# Substitutions in a Minibinder Against CbpM

The target was the chaperone-modulator protein CbpM from Providencia.

Target sequence: MEQFAPLTIVDFCVHTGLIEDELYEIVGLGIVQPIEMNNQWLFDEQSIIIVKRAVRLYHELEIDWPGIAMAINLLDQNEILRRENEILRLQLGRFID

Starting binder sequence: SENINYGLMSPEEATRVLFERLRKGELSKVDLVASMFHVSKTLGLDTSAVRKIAHMSPEEFQELKDVLLAEYNAKGSVSPEEFVKVVEDFFNN

Predicted starting complex, target first:
């Protein structure tokens, strides 16, 4: 794992393209979870990955942040189901030559 | 993780959950920022106090929690409008 200094609110917004009000909203929607240390919010590398995906979807879908939160939840559930389906198919393949 | 998604709740539910966490000594700054932003936005109120919460010192944050808890203890429940007003009043002193 690469070393990564966690970002403050200001630096995270610059890095991800959010304005602070958007960050407060997407934290409240559960899209991203800050690390709270000494009453400061810090954002790790995983947070950058999550939020960049959310911002990309926001611009592509042109819907509000609550809609993006729903979309992310559904996409994540779809991926879980897809992976489970693939595992089950491989298990059935053991019985079929 | 055991995150609370205030943004998906009604203002009434978000406020109730917030005050439950406050009463249990479990309220984080994330909880307060998230709930205050959501409640203020949903009610069509100004959200500018949220930035002030996000940047509070630990001492200021503890003071705000004490004020909110005092309001809850005096009334037994706090409406979303009262919650917002208490926070806004804190910053106007």
């Amino acid at each position: 794992m690469e070393q990564f200094a966690p970002l403050t609110i200001v630096d995270f917004c610059v890095h991800t393209g959010l304005i602070e009000d958007e960050l407060y909203e997407i934290v409240g929607l559960g899209i991203v979870q800050p690390i709270e240390m000494n009453n400061q919010w810090l954002f790790d590398e995983q947070s950058i990955i999550i939020v960049k995906r959310a911002v990309r979807l926001y611009h592509e879908l042109e819907i509000d942040w609550p809609g993006i939160a729903m979309a992310i939840n559904l996409l994540d559930q779809n991926e879980i189901l897809r992976r489970e389906n693939e595992i089950l198919r491989l298990q059935l393949g053991r019985f079929i030559d | 993780s055991e995150n609370i998604n205030y943004g998906l709740m009604s203002p009434e539910e978000a406020t109730r959950v917030l005050f439950e966490r406050l009463r249990k000594g479990e309220l984080s700054k994330v909880d307060l920022v998230a709930s205050m932003f959501h409640v203020s936005k949903t009610l069509g109120l100004d959200t500018s106090a949220v930035r002030k919460i996000a940047h509070m010192s630990p001492e200021e944050f503890q003071e705000l929690k004490d004020v909110l808890l005092a309001e809850y203890n005096a009334k037994g429940s706090v409406s979303p409008e009262e919650f917002v007003k208490v926070v806004e009043d804190f910053f106007n002193n």

All structures and binding outcomes here were computed predictions, with no experimental measurements behind them.

## Round 1: V50→A

Predicted binding strength for V50→A was far higher than for the starting design. In binder helix 3, valine had rested against target Y24, which alanine only grazed. Binder R51 gained packing with target E20, while binder V30 lost its contacts with target E36. These shifts did not clearly explain so large a gain. The variant became the parent.

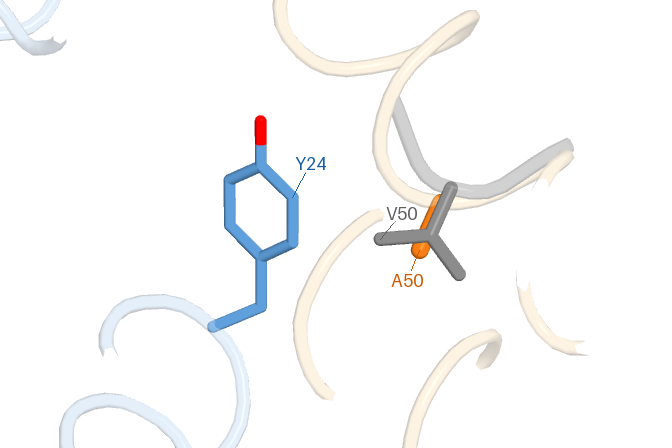
V50→A beside target Y24, with the old side chain gray, the new one orange and the target residue blue. Only one of the repeated predictions is pictured each time, with dashes for its possible hydrogen bonds; the text follows the consensus of the predictions, so the two can differ.

## Round 2: A34→F/R51→A

Under A34→F/R51→A, predicted affinity fell sharply. In the parent, A34 in helix 2 had just reached target G28, and R51 had lain against target Y24 and formed a salt bridge with target E20. The variant could not be placed reliably, so added bulk and lost charge both remained possible causes. The parent was kept.

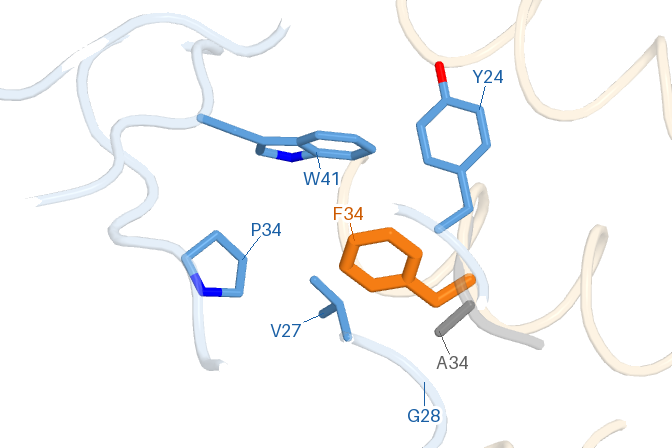
A34→F among target Y24, V27, G28, P34 and W41.

## Round 3: A34→M

In the modelled complex, A34→M was a strongly affinity-reducing change and was discarded. Methionine pressed against target Y24, V27, G28 and W41, while binder K41 lost its packing with target E25. The extra contacts probably reflected crowding where the helix needed to approach closely.

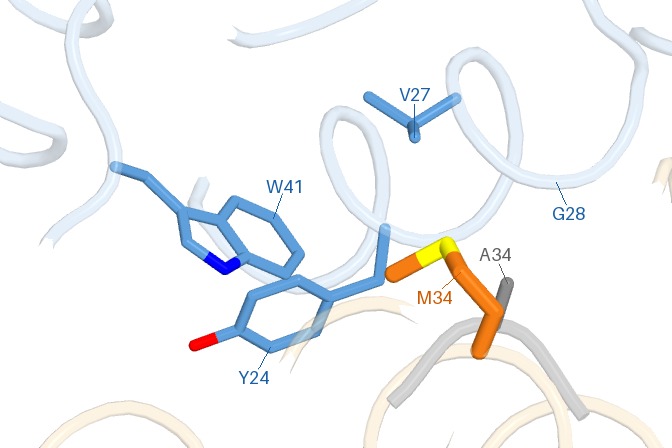
A34→M among target Y24, V27, G28 and W41.

## Round 4: K41→Y/P58→E

The prediction for K41→Y/P58→E was a large loss in affinity, and neither substitution was kept. Binder K41 had formed a salt bridge with target E25, and binder P58 had met target N39. No dependable binding arrangement emerged. Losing the charge pair was a plausible cause, but the two effects could not be separated.

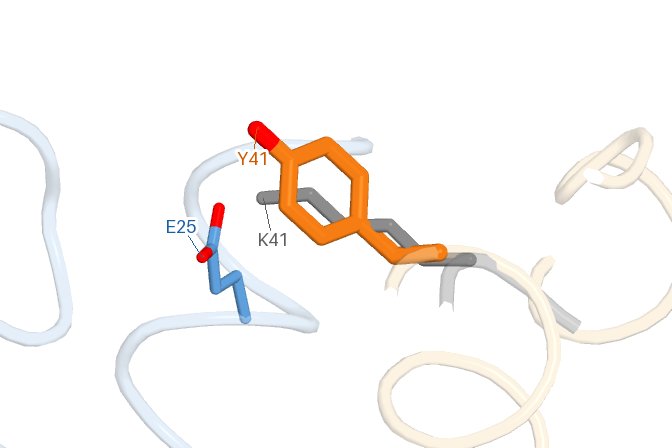
K41→Y beside target E25.

## Round 5: N3→H

The modelled complex suggested that N3→H left binding essentially unchanged. In this binder loop, histidine preserved asparagine's contact with target Q33 and added a hydrogen bond, while binder V30 regained contact with target E36. The new bond may merely have replaced one with water. The parent stood.

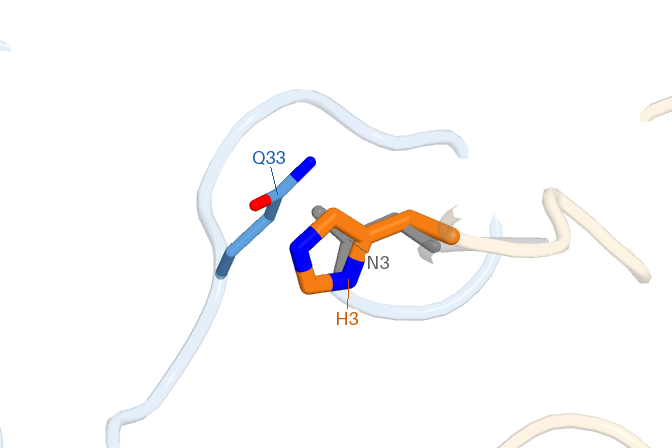
N3→H beside target Q33.

## Round 6: V30→T

In the V30→T variant, predicted recognition of the target was better. Threonine, similar in shape to valine, kept this helix 2 position against target P34 and W41. It added hydrogen bonds to target E36 and W41, plus a backbone hydrogen bond to E36, so its hydroxyl probably suited a partly polar site.

Elsewhere, binder K29 and H55 settled against target N39 and I9, respectively, while binder R51 lost its packing with target E20. T30 joined A50 in the parent.

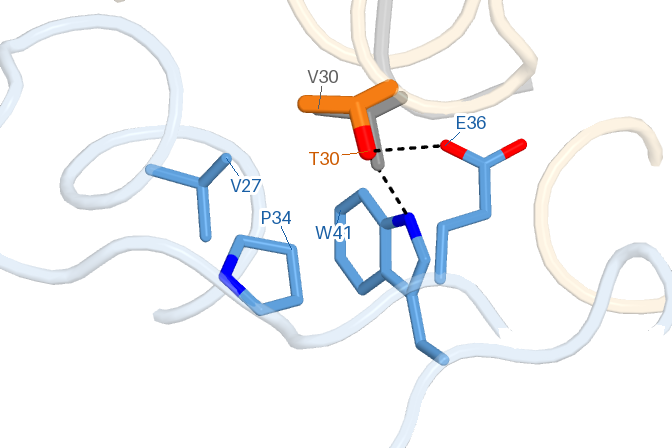
V30→T among target V27, P34, E36 and W41.

## Round 7: L8→F/M56→S

Computed binding strength for L8→F/M56→S was higher than for the parent. Both positions lay in binder loops. Leucine had contacted target L29, whereas phenylalanine also reached target A69 and M70. Methionine had only brushed target N39, with which S56 made a backbone hydrogen bond. Wider hydrophobic coverage, the new bond or both could have helped, and both substitutions were carried forward.

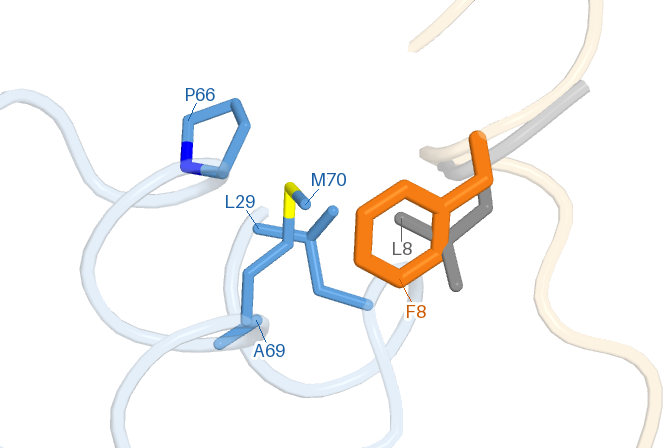
L8→F among target L29, P66, A69 and M70.

## Round 8: A54→V

Under A54→V, predicted affinity hardly moved. Valine extended this helix 3 contact from target Y24 to target I9 and W41. Among other small shifts, however, binder H55 lost contact with I9, so gains and losses may have cancelled. Alanine stayed.

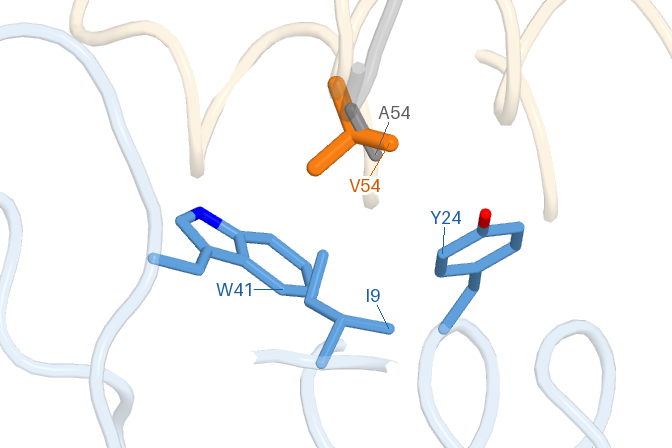
A54→V among target I9, Y24 and W41.

## Round 9: F61→Y

For the modelled complex, F61→Y was an affinity-neutral change and was not adopted. Either ring in binder helix 4 lay against target N39, and the added hydroxyl found no target partner.

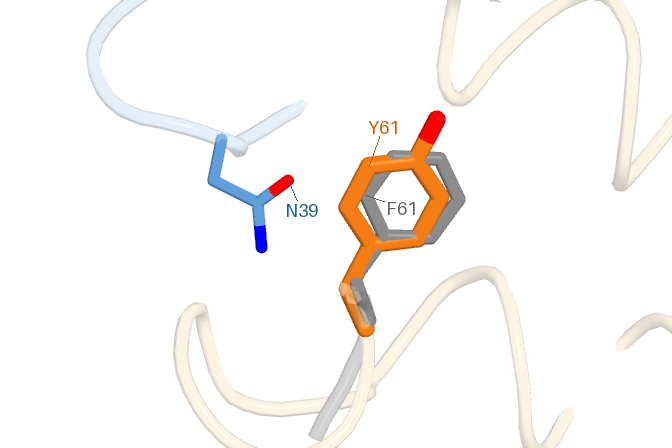
F61→Y beside target N39.

## Round 10: F37→G

The expected result of F37→G was a large loss in affinity. From binder helix 2, phenylalanine had spanned target D21, Y24 and E25, whereas glycine held no lasting contact. Closer packing of binder A50 against Y24 did not compensate. Removing the ring probably left a gap, and glycine may also have destabilized the helix. F37 was retained.

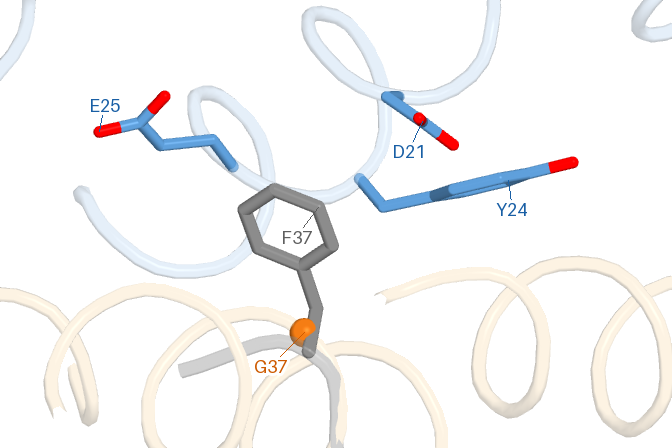
F37→G beside target D21, Y24 and E25.

## Round 11: P58→Q

The model suggested that P58→Q neither tightened nor loosened binding appreciably. Glutamine in binder helix 4 met target N39 as proline had, and binder K29 exchanged packing for a hydrogen bond with that residue. Proline seemed dispensable but remained in the parent.

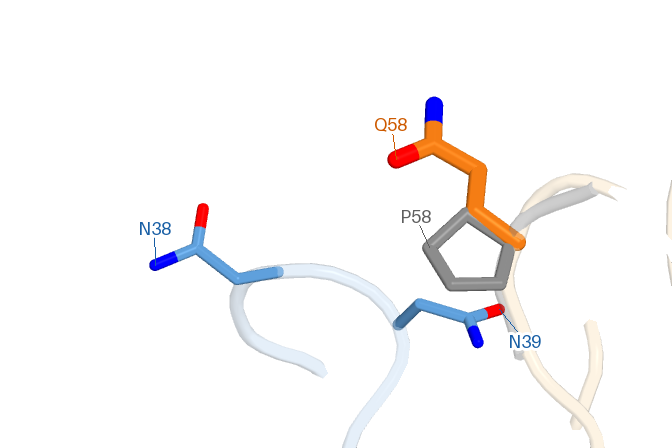
P58→Q beside target N38 and N39.

## Round 12: K29→D

With K29→D, predicted recognition was poorer. Lysine in binder helix 2 had hydrogen-bonded to the backbone of target N39. Aspartate still touched N39 but could not donate that bond, and it brought negative charge against target E36. Either effect might explain the decline. Binder S28 gained a hydrogen bond to E36, and binder H55 lost contact with target I9. Lysine was kept.

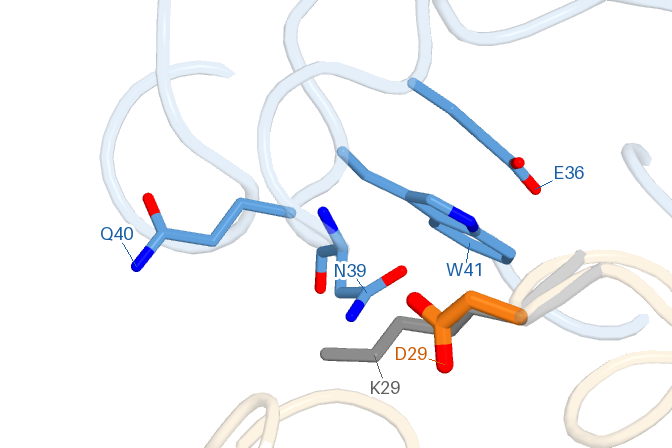
K29→D among target E36, N39, Q40 and W41.

## Round 13: N5→Y

Predicted binding strength for N5→Y was about level with the parent, which was retained. This binder loop position traded contact with target L29 for contact with target G30, apparently an even exchange.

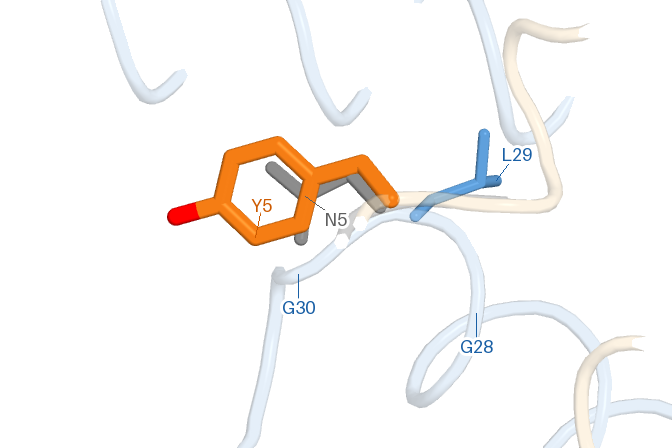
N5→Y beside target G28, L29 and G30.

## Round 14: N3→K/F8→W

Under N3→K/F8→W, computed affinity stayed about the same. Lysine gave up asparagine's hydrogen bond and packing with target Q33 for similar contacts at target G30. Tryptophan kept phenylalanine's partners, reached target P66 and hydrogen-bonded to the backbone of target L29. The pair brought no net benefit, and neither was carried forward.

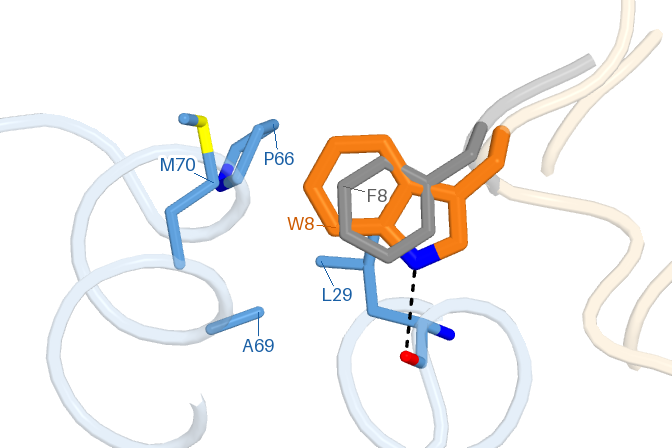
F8→W among target L29, P66, A69 and M70.

## Round 15: A50→V

In the predicted complex, A50→V was affinity-neutral, and alanine stayed. Valine restored fuller contact with target Y24. Reversing round 1 thus did not undo its large gain, suggesting that this position's effect depended on the substitutions acquired since. The contacts did not reveal how.

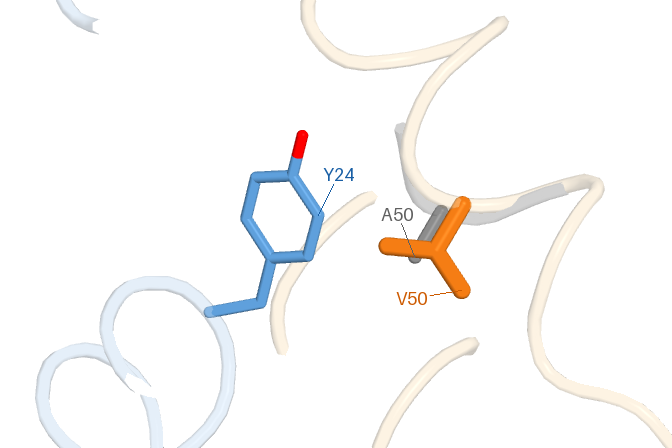
A50→V beside target Y24.

## Round 16: A34→Y/R51→H

The prediction for A34→Y/R51→H was a severe loss in affinity, so the parent stood. Binder A34 had lightly touched target Y24 and G28, and binder R51 had paired with target E20. The variant yielded no trustworthy complex. Tyrosine could have crowded the interface, while the shorter, mostly neutral histidine could have forfeited the salt bridge.

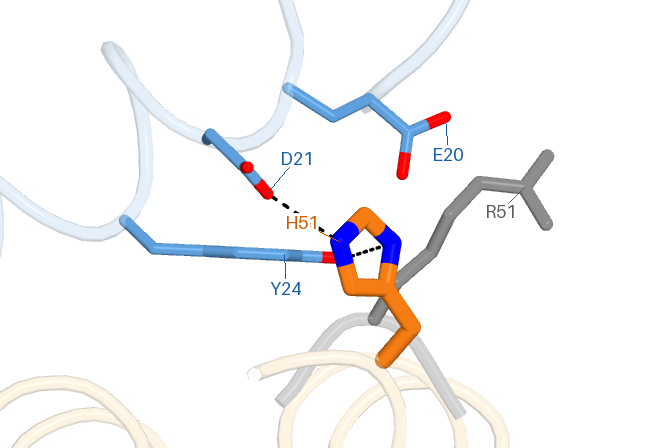
R51→H beside target E20, D21 and Y24.

## Round 17: A34→Y

Modelling suggested that A34→Y alone greatly loosened binding, and it was discarded. Even with R51 intact, the binder could not be positioned reliably, so tyrosine was sufficient for a large loss. Together with rounds 2 and 3, this implied little spare room opposite target Y24 and G28.

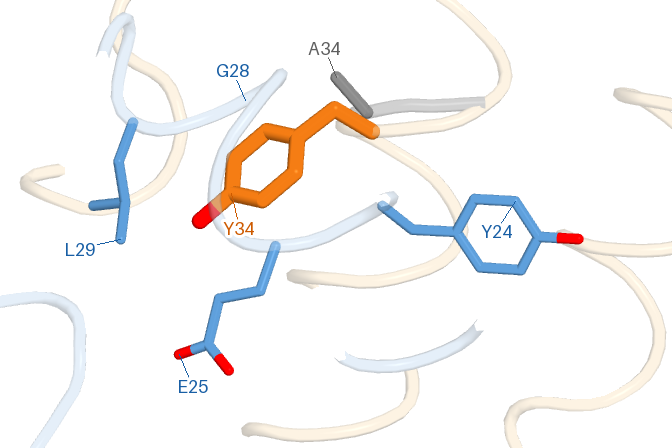
A34→Y among target Y24, E25, G28 and L29.

## Round 18: N3→P/S28→T

In the N3→P/S28→T variant, predicted recognition was intact. Proline stayed against target Q33 without asparagine's hydrogen bond, and threonine, like serine, only skimmed target E36. Both binder loop positions appeared tolerant, and the parent was unchanged.

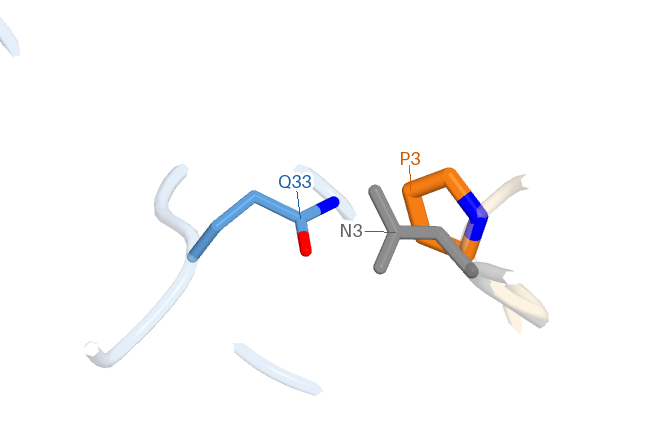
N3→P beside target Q33.

## Round 19: I4→V

Computed binding strength for I4→V roughly matched the parent's. Both side chains in this binder loop made only marginal contact with target G28, so trimming one carbon probably mattered little. Isoleucine remained.

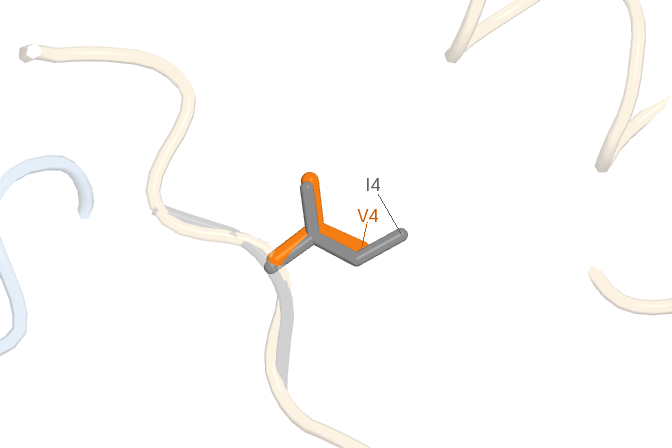
I4→V, with no target residue near enough to be drawn.

## The resulting design

The best design was the round 7 variant, carrying L8→F/V30→T/V50→A/M56→S. It was predicted to bind far better than the starting design, with a confidently modelled interface.

Final binder sequence: SENINYGFMSPEEATRVLFERLRKGELSKTDLVASMFHVSKTLGLDTSAARKIAHSSPEEFQELKDVLLAEYNAKGSVSPEEFVKVVEDFFNN

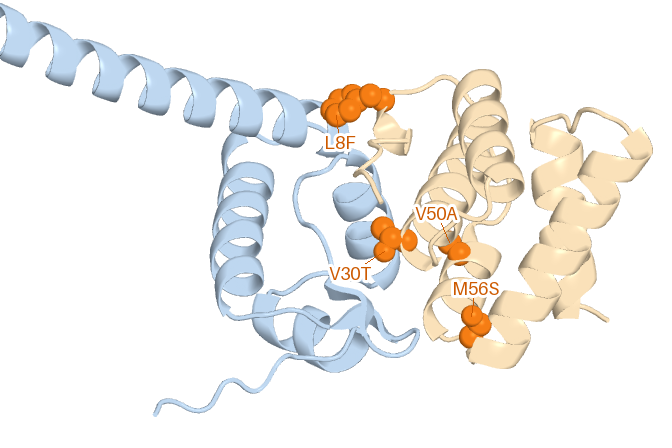
The whole final complex, with the target pale blue, the binder pale orange and side chains that differ from the start as orange spheres.

## What the predictions favored

The predictions favored hydrophobic cover around target Y24, supplied by binder V33, A54 and an aromatic F37, with a small residue at binder position 34. Threonine at binder position 30 combined packing with hydrogen bonds to target E36 and W41. Binder Y6 and G7 held target G28 through backbone hydrogen bonds, while an aromatic residue at position 8 covered target L29, A69 and M70, although F8's benefit was seen only together with S56.

Around this core, the preferred design kept binder K29 as a donor to target N39, and positive K41 and R51 opposite target E25 and E20. Neither salt bridge was tested in isolation. The changes to avoid were bulk at binder position 34, loss of the ring at 37 and an acidic side chain at 29. Additional contacts alone did not ensure higher predicted affinity.